Side-chain substitutions in an antibody Fv directed at a Rhodospirillales peptidase domain protein

The target is the peptidase S24/S26A/S26B/S26C domain-containing protein from a Rhodospirillales bacterium.

Target sequence, whose residues carry no prefix: MFTVVRTTTNLSLDEHFIKHPAATFFVKAEGEGMEAHGIFKGDTLIIDRSLNPEKNSIVIVVIDGELTVRSFSDIDSEEAAVWGVVRGSVRDLL

Starting Fv, numbered sequentially along the heavy (H:) and light (L:) chains: VH: EVQLVESGPSLVKPSQTLSLTCSVTGDSIKYRSWNWIRKFPGNKLEFMGYIDQIGETFYKPSLKSRISITRDTSKNQYFLQLNSVTAEDTATYYCARPGKDKYASMFSFGYWGQGTSVTVSS VL: DIQMTQTTSSLSASLGDGITISCRASQDIDKKLNWYQQKPDGTVKLLIYYASSLYSGVPSRFSGSGSGTDYSLTISNLEQEDIATYFCQQYYDLPATFGGGTKLEIK

Co-folded model of the target and the binder:
């Protein structure tokens, strides 16, 4: 059984996700194989380029000219530089 | 060893375009973001903008109408153009790259060129 | 733009002393702050990133601290090579901005 709790906090998605507007980018996940990171085709990813990556961060790197999702723990600093940190995702279920 | 070297004219006349080149050795520019920073007389530093791994740019808003940053990956160089210069653009211009530490931000500049002095005067 | 203020423009100290350089942001920058050293010959080096992380190759006599709006760089056991101007820089929001610098002289 999966129960829910109603929040009493007024939620603005912009205020929640966009902490650094000039460094925030939105990309659409178009490929497959990102499900292990909770990211599915069609998701909108919120990327913040001002964030420092952390051990468990999900990041965007550039591979063969394409923005690619990776776990930061899998990145060799000499192999590819982080383009930005994935702050969150939004998925339409309808 | 990563090295960045700025080059270009040391004197530019008002209303002309300042064009500078950053030549990079010891790294490939297609894998990183690359920055231009200038220091005015009186030691004031200003971040001007960057070009990144996919060729996207950011420009400081006050410069956006006059600035262009481009790159040539085959020459391992990136460039600054600043249009319609005035005496207020007199500065030492630096190219810069993010540092090598894994947890550092792309805005923590670990590699700097020596700087090139540019005077805008008639 | 976020303003970065270094209230002390110049410091004088003796070899072997410890000094502290202050930097204040116009808003909370969540430790997204770097420290740089510029030697008299113009050479610029990153010393500290993320407020307190020592950059590779920098002597441990340099340390950074702070949170919120107030940050400090501490240099212990001053050496002749530490004669330089020191700049703080925020990267919490774009454009990145720098403090006005603190010039260190050795008596």
């Amino acid at each position: 059984m999966f129960t829910v709790v109603r929040t009493t906090t007024n939620l603005s998605l912009d205020e929640h996700f966009i902490k650094h507007p000039a460094a925030t980018f939105f990309v659409k996940a178009e490929g497959e194989g990102m499900e292990a990171h909770g990211i599915f085709k069609g998701d909108t990813l919120i990327i913040d380029r001002s964030l420092n990556p952390e051990k468990n961060s999900i990041v965007i790197v550039v591979i063969d000219g394409e923005l690619t999702v990776r776990s930061f723990s899998d990145i060799d600093s000499e192999e590819a530089a982080v383009w930005g940190v994935v702050r969150g995702s939004v998925r339409d279920l309808l | 060893e990563v090295q960045l070297v700025e080059s270009g004219p040391s004197l530019v006349k008002p209303s002309q375009t300042l064009s500078l080149t950053c030549s990079v050795t010891g790294d490939s520019i297609k894998y990183r973001s690359w920055n231009w920073i200038r220091k005015f007389p009186g030691n004031k530093l200003e971040f001007m903008g960057y070009i990144d791994q996919i060729g996207e740019t950011f420009y400081k808003p006050s410069l956006k109408s006059r600035i262009s940053i481009t790159r040539d990956t085959s020459k391992n160089q990136y460039f600054l153009q600043l249009n319609s210069v005035t005496a207020e653009d007199t500065a030492t211009y630096y190219c810069a790259r993010p540092g090598k530490d894994k947890y550092a931000s792309m805005f923590s500049f670990g590699y700097w060129g020596q700087g090139t002095s540019v005077t805008v005067s008639s | 733009d976020i303003q970065m203020t270094q209230t002390t423009s110049s410091l004088s100290a003796s070899l072997g002393d410890g000094i502290t350089i202050s930097c204040r942001a116009s808003q909370d920058i969540d430790k997204k702050l770097n420290w740089y050293q510029q030697k008299p010959d113009g050479t610029v080096k990153l010393l500290i990133y993320y407020a307190s992380s020592l950059y590779s190759g920098v002597p441990s006599r340099f340390s950074g601290s702070g949170s919120g709006t107030d940050y400090s760089l501490t240099i212990s056991n001053l050496e002749q090579e530490d004669i330089a101007t020191y700049f703080c820089q925020q990267y919490y929001d774009l454009p990145a901005t720098f403090g006005g610098g603190t010039k260190l002289e050795i008596k």

All structures and outcomes described here are computed predictions, and none has been tested by experiment.

The first design, H:Y50->N/H:E56->W, leaves predicted affinity about the same. In CDR-H2, H:Y50 lies against target R49 and hydrogen bonds to it, whereas asparagine makes no lasting contact. H:E56 only grazes F25, but tryptophan rests on F25 and W83, so a gain may offset a loss. The starting Fv remains the parent sequence, meaning the best design so far, on which each new one is built and against which it is judged.

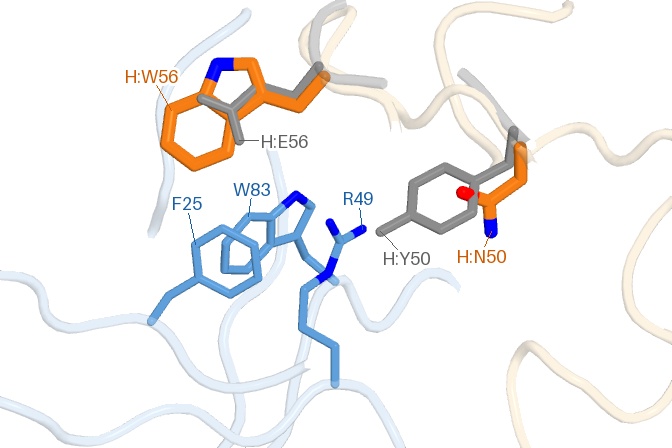
H:Y50->N/H:E56->W near target F25, R49 and W83, with old side chains in gray, new ones in orange and target residues in blue. Here and below, any dashes link polar atoms that lie close in one sampled model; the text counts only contacts that most of the models share.

With L:Y91->H/L:Y92->L in CDR-L3, predicted affinity is again essentially unchanged. L:H91 trades the tyrosine's hydrogen bond and packing with N52 for a hydrogen bond to the S50 backbone. L:L92 still meets H20, and its backbone also bonds to S50. The contacts shift without evident benefit, and the pair is not kept.

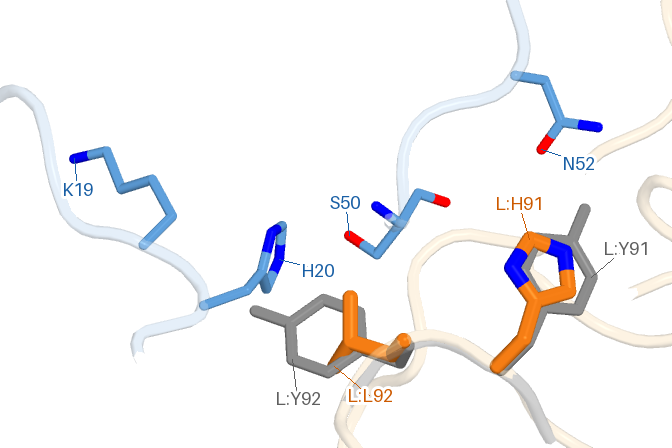
L:Y91->H/L:Y92->L beside target H20, S50 and N52.

L:Y92->K also makes little difference to predicted affinity and is set aside. Lysine lies against H20 as tyrosine does, and L:Y91 picks up a contact with S50. The H20 contact apparently does not require an aromatic ring.

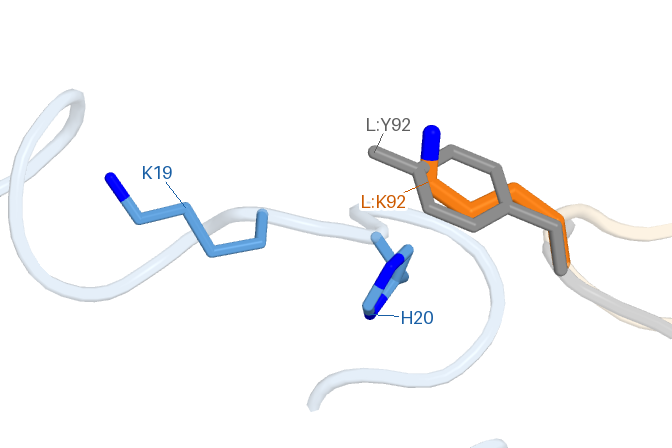
L:Y92->K with target K19 and H20.

H:Y50->K decreases predicted affinity. A ring that supports R49 and hydrogen bonds to it gives way to a positive charge close to the arginine, which probably repels it. L:K32 also loses L51, and new contacts elsewhere, including a salt bridge from H:R97 to E79, do not compensate.

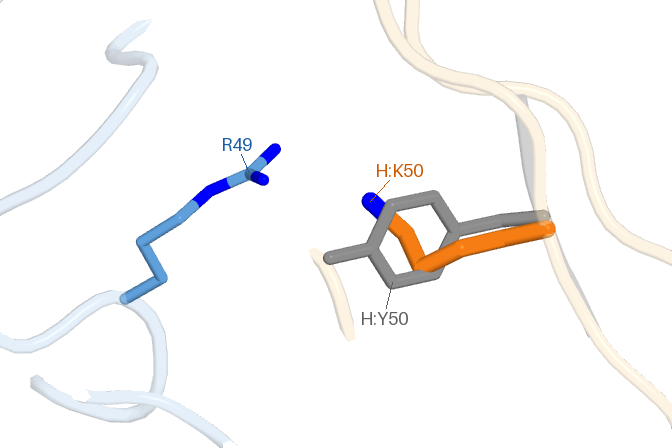
H:Y50->K next to target R49.

For H:Q53->W/L:L94->W, predicted affinity decreases sharply. In the parent sequence, H:Q53 touches V62 and hydrogen bonds to the A81 backbone, while L:L94 sits on A22 and A23. Tryptophan may be too bulky at either site, but the variant cannot be placed reliably on the target, so its contacts are unknown.

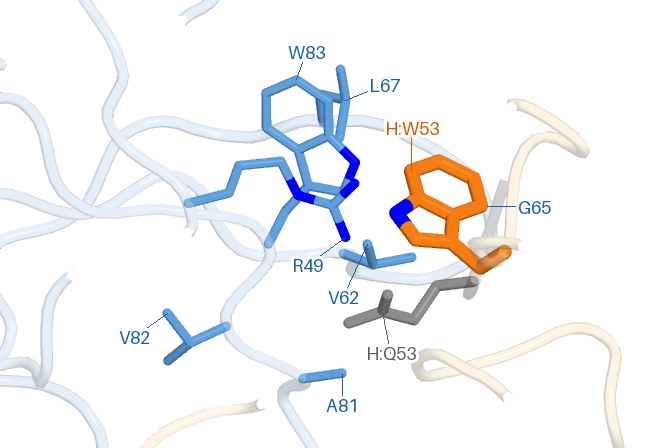
H:Q53->W among target V62, A81 and W83.

H:I54->G/L:Y91->Q likewise brings a large decrease in predicted affinity, and no dependable binding mode emerges. Glycine removes the side chain that covers the hydrophobic strand residues V62, L67 and W83, and glutamine replaces the ring that holds N52. Either change could contribute.

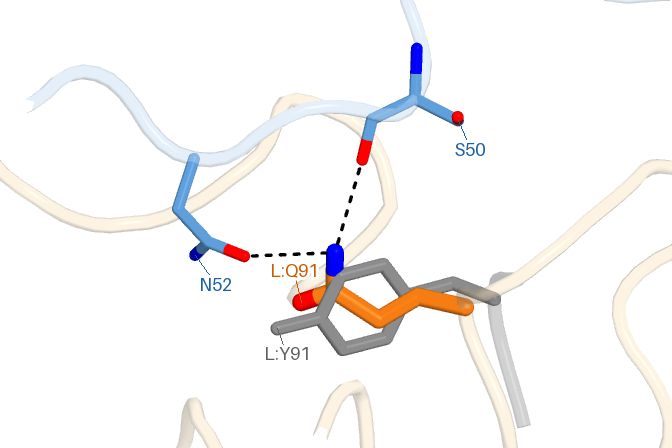
L:Y91->Q near target S50 and N52.

H:S105->H, in CDR-H3, increases predicted affinity. The serine scarcely reaches S50 and N52, whereas histidine lies against both and hydrogen bonds to the backbone of R49, S50 and L51. Its longer reach and polar ring seem to suit the exposed main chain of this loop, outweighing a lost bond between the H:Y103 backbone and N52. This design becomes the parent sequence.

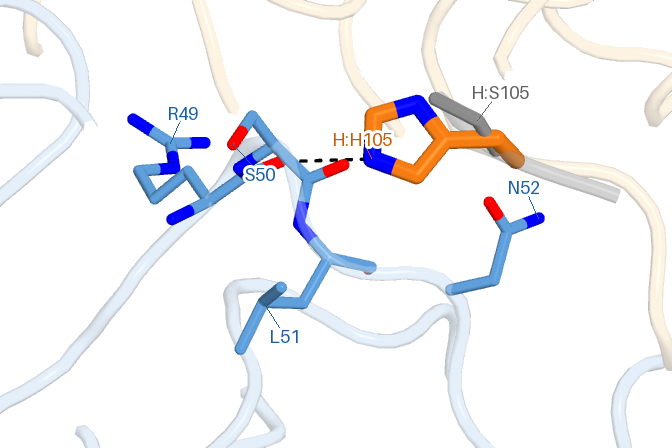
H:S105->H alongside target R49, S50, L51 and N52.

Adding H:E56->I/L:Y50->H increases predicted affinity further, and both substitutions are carried forward. H:E56 has no stable contact in the parent sequence, while isoleucine settles against F25. In CDR-L2, histidine preserves the tyrosine's packing with N52. The new nonpolar contact is a plausible cause, although neither substitution is tested alone.

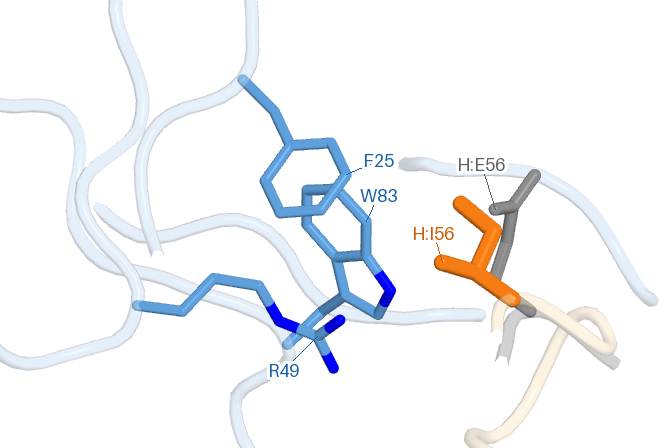
H:E56->I with target F25, R49 and W83.

The design H:Q53->L/H:M106->G shows a steep decrease in predicted affinity and yields no trustworthy model of the complex. Leucine cannot reproduce the glutamine's hydrogen bond to the A81 backbone, and glycine has no side chain to replace the methionine against R49. Their effects cannot be separated.

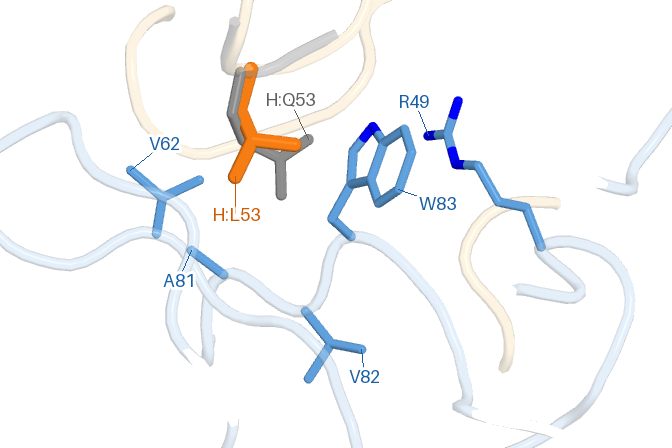
H:Q53->L near target V62, A81 and W83.

H:D52->Q alone greatly decreases predicted affinity. The aspartate, in CDR-H2, forms a salt bridge with R49 and a hydrogen bond with W83. Glutamine is longer and neutral, and with it the position of the Fv becomes uncertain, suggesting that the charge pair anchors the interface.

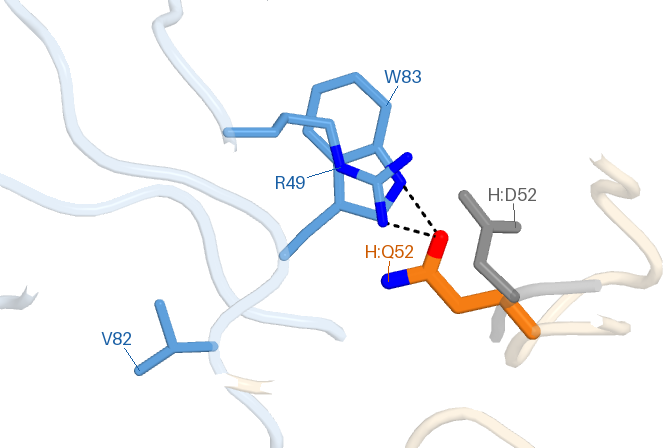
H:D52->Q beside target R49, V82 and W83.

With H:M106->W, predicted affinity decreases. Methionine contacts only R49, while tryptophan also reaches P53, V82, W83 and G84 and bonds to the R49 backbone. However, H:D52 no longer packs against R49, and H:Q53 loses its bond to A81. The large ring seems to win its contacts by disturbing more valuable ones in CDR-H2.

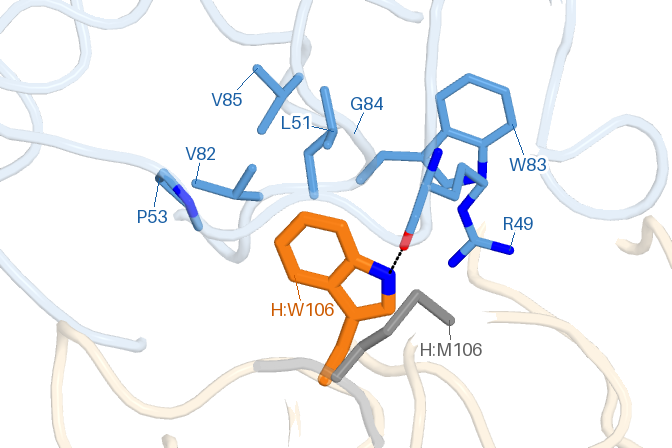
H:M106->W among target R49, P53, V82, W83 and G84.

H:Y103->I also decreases predicted affinity. This CDR-H3 tyrosine spans E54 and the helix residue F72, but isoleucine retains only F72. The shorter, branched side chain probably covers this surface less well than a flat ring.

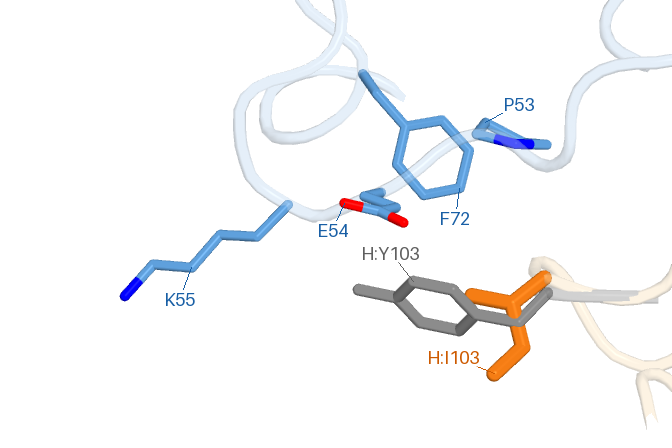
H:Y103->I with target E54 and F72.

For H:Y103->R/L:Y92->L, the decrease in predicted affinity is large. Arginine likewise keeps F72 and loses E54, forming no salt bridge despite its complementary charge. L:L92 maintains the H20 contact and is tolerated in an earlier pair, which points tentatively to the heavy-chain substitution. The contacts do not explain the size of the drop.

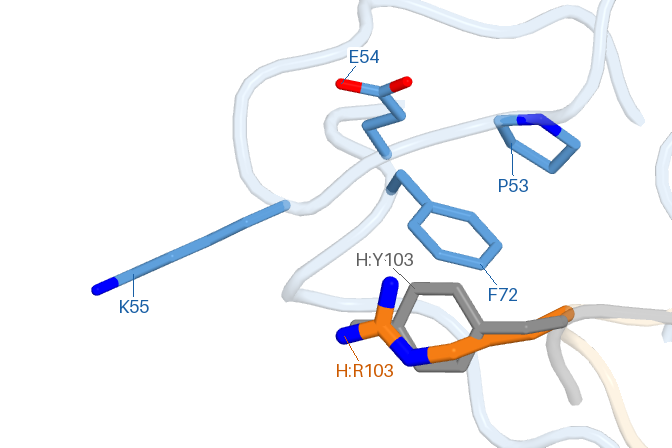
H:Y103->R near target E54, K55 and F72.

H:D52->M decreases predicted affinity severely. Methionine lies against A81 and W83 but makes neither the salt bridge to R49 nor the hydrogen bond to W83. Nearby, H:Q53 loses its bond to A81 and H:I54 loses L67. Together with the glutamine result, this implies that neither neutral polarity nor hydrophobic packing can stand in for the carboxylate.

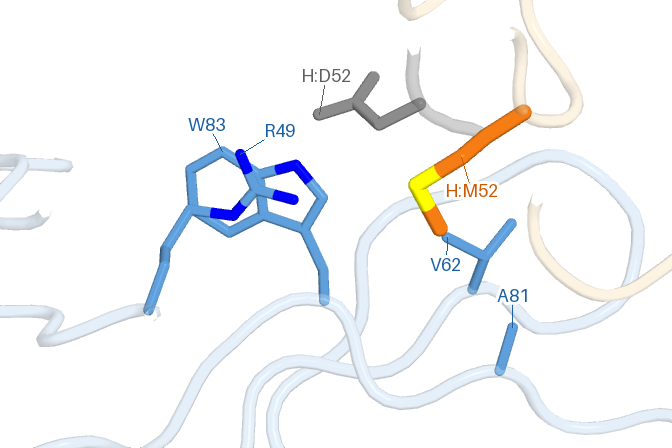
H:D52->M among target R49, A81 and W83.

After H:Y50->Q, predicted affinity decreases. Glutamine only brushes R49, and the tyrosine's hydrogen bond is gone. Losing that bond thus seems costly even without charge repulsion, and the neutral result of the earlier asparagine design may reflect compensation by its partner, H:W56.

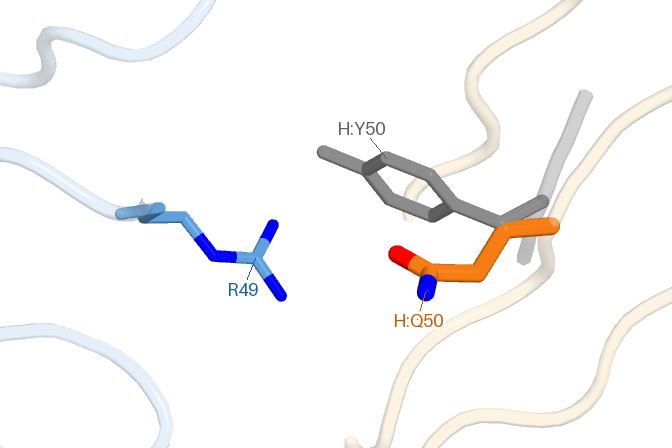
H:Y50->Q next to target R49.

H:F58->I/H:M106->Y produces a large decrease in predicted affinity. H:F58 has a marginal contact with A22, which isoleucine lacks, while H:Y106 stays against R49 and adds a bond to its backbone. These modest changes do not account for the outcome. An aromatic ring may fit poorly in place of H:M106, as tryptophan suggests, but the loss of H:F58 could matter too.

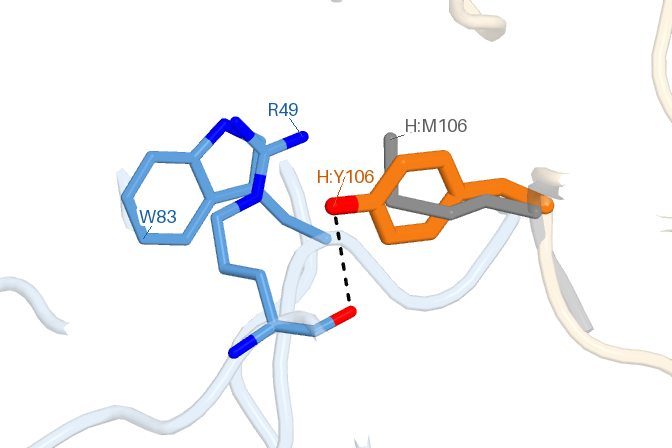
H:M106->Y beside target R49 and W83.

L:K32->Q, in CDR-L1, increases predicted affinity and enters the parent sequence. Lysine rests on L51, whereas glutamine hydrogen bonds to the S50 backbone. In addition, the L:Y92 backbone gains a bond to H20, and L:L94 gains contact with A23. A neutral amide appears to suit the loop already held by H:H105, and may help CDR-L3 to seat.

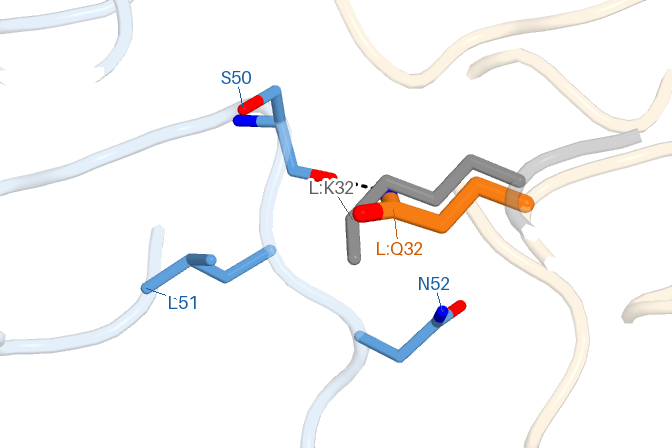
L:K32->Q alongside target S50, L51 and N52.

With H:Y31->I, predicted affinity holds roughly steady. Both side chains only skim the target around E79 and A81, as expected of a peripheral CDR-H1 position. H:K102 gains packing with I75 while H:R32 loses a bond to the E78 backbone, and the substitution is not retained.

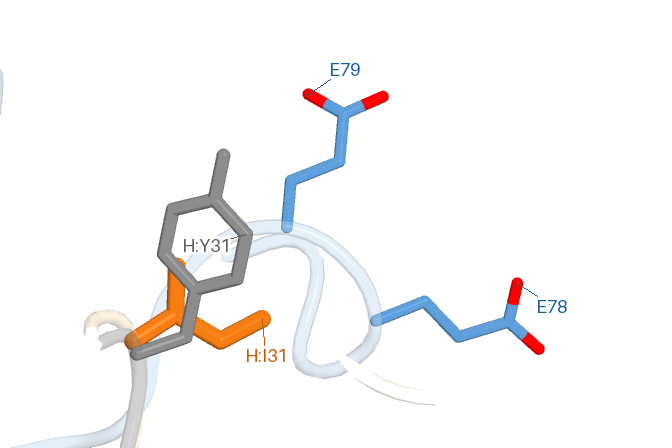
H:Y31->I near target E78 and E79.

The best design overall therefore carries H:E56->I/H:S105->H/L:K32->Q/L:Y50->H. Its predicted affinity is far higher than that of the starting Fv, and its interface is modelled with confidence.

Final sequence: VH: EVQLVESGPSLVKPSQTLSLTCSVTGDSIKYRSWNWIRKFPGNKLEFMGYIDQIGITFYKPSLKSRISITRDTSKNQYFLQLNSVTAEDTATYYCARPGKDKYAHMFSFGYWGQGTSVTVSS VL: DIQMTQTTSSLSASLGDGITISCRASQDIDKQLNWYQQKPDGTVKLLIYHASSLYSGVPSRFSGSGSGTDYSLTISNLEQEDIATYFCQQYYDLPATFGGGTKLEIK

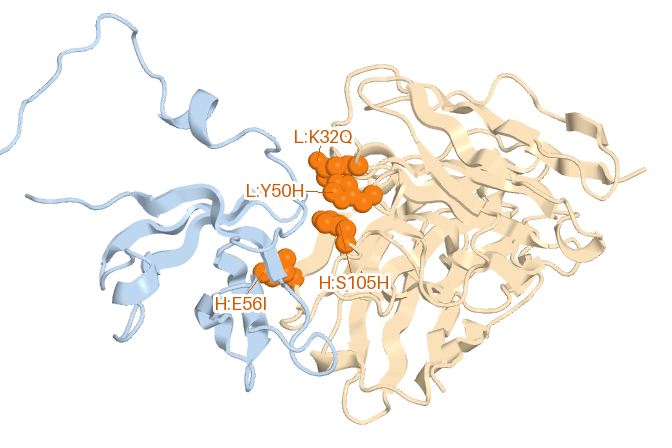
The final complex, with the target in pale blue, the binder in pale orange and side chains that differ from the start as orange spheres.

The predictions favor a binder organized around target R49 and the adjoining hydrophobic strands. R49 is best served by the short carboxylate of H:D52, the hydrogen-bonding ring of H:Y50 and the flexible H:M106, while the aromatic H:Y103 spans E54 and F72. The favored design also places nonpolar H:I54 on V62, L67 and W83, nonpolar H:I56 on F25, and the amide of H:Q53 at the A81 backbone, although these positions are varied only in pairs.

Along the target loop from R49 to N52, the predictions reward polar side chains that reach the backbone, as H:H105 and L:Q32 do, with L:H50 and L:Y91 holding N52. H:Y31 and L:Y92 appear more tolerant of change. The predictions argue against removing the charge of H:D52, placing a positive charge beside R49, replacing the ring of H:Y103 or putting a bulky aromatic in place of H:M106. Less directly, they also disfavor reducing packing residues to glycine. Added contacts seem to help only when the arrangement around R49 stays intact.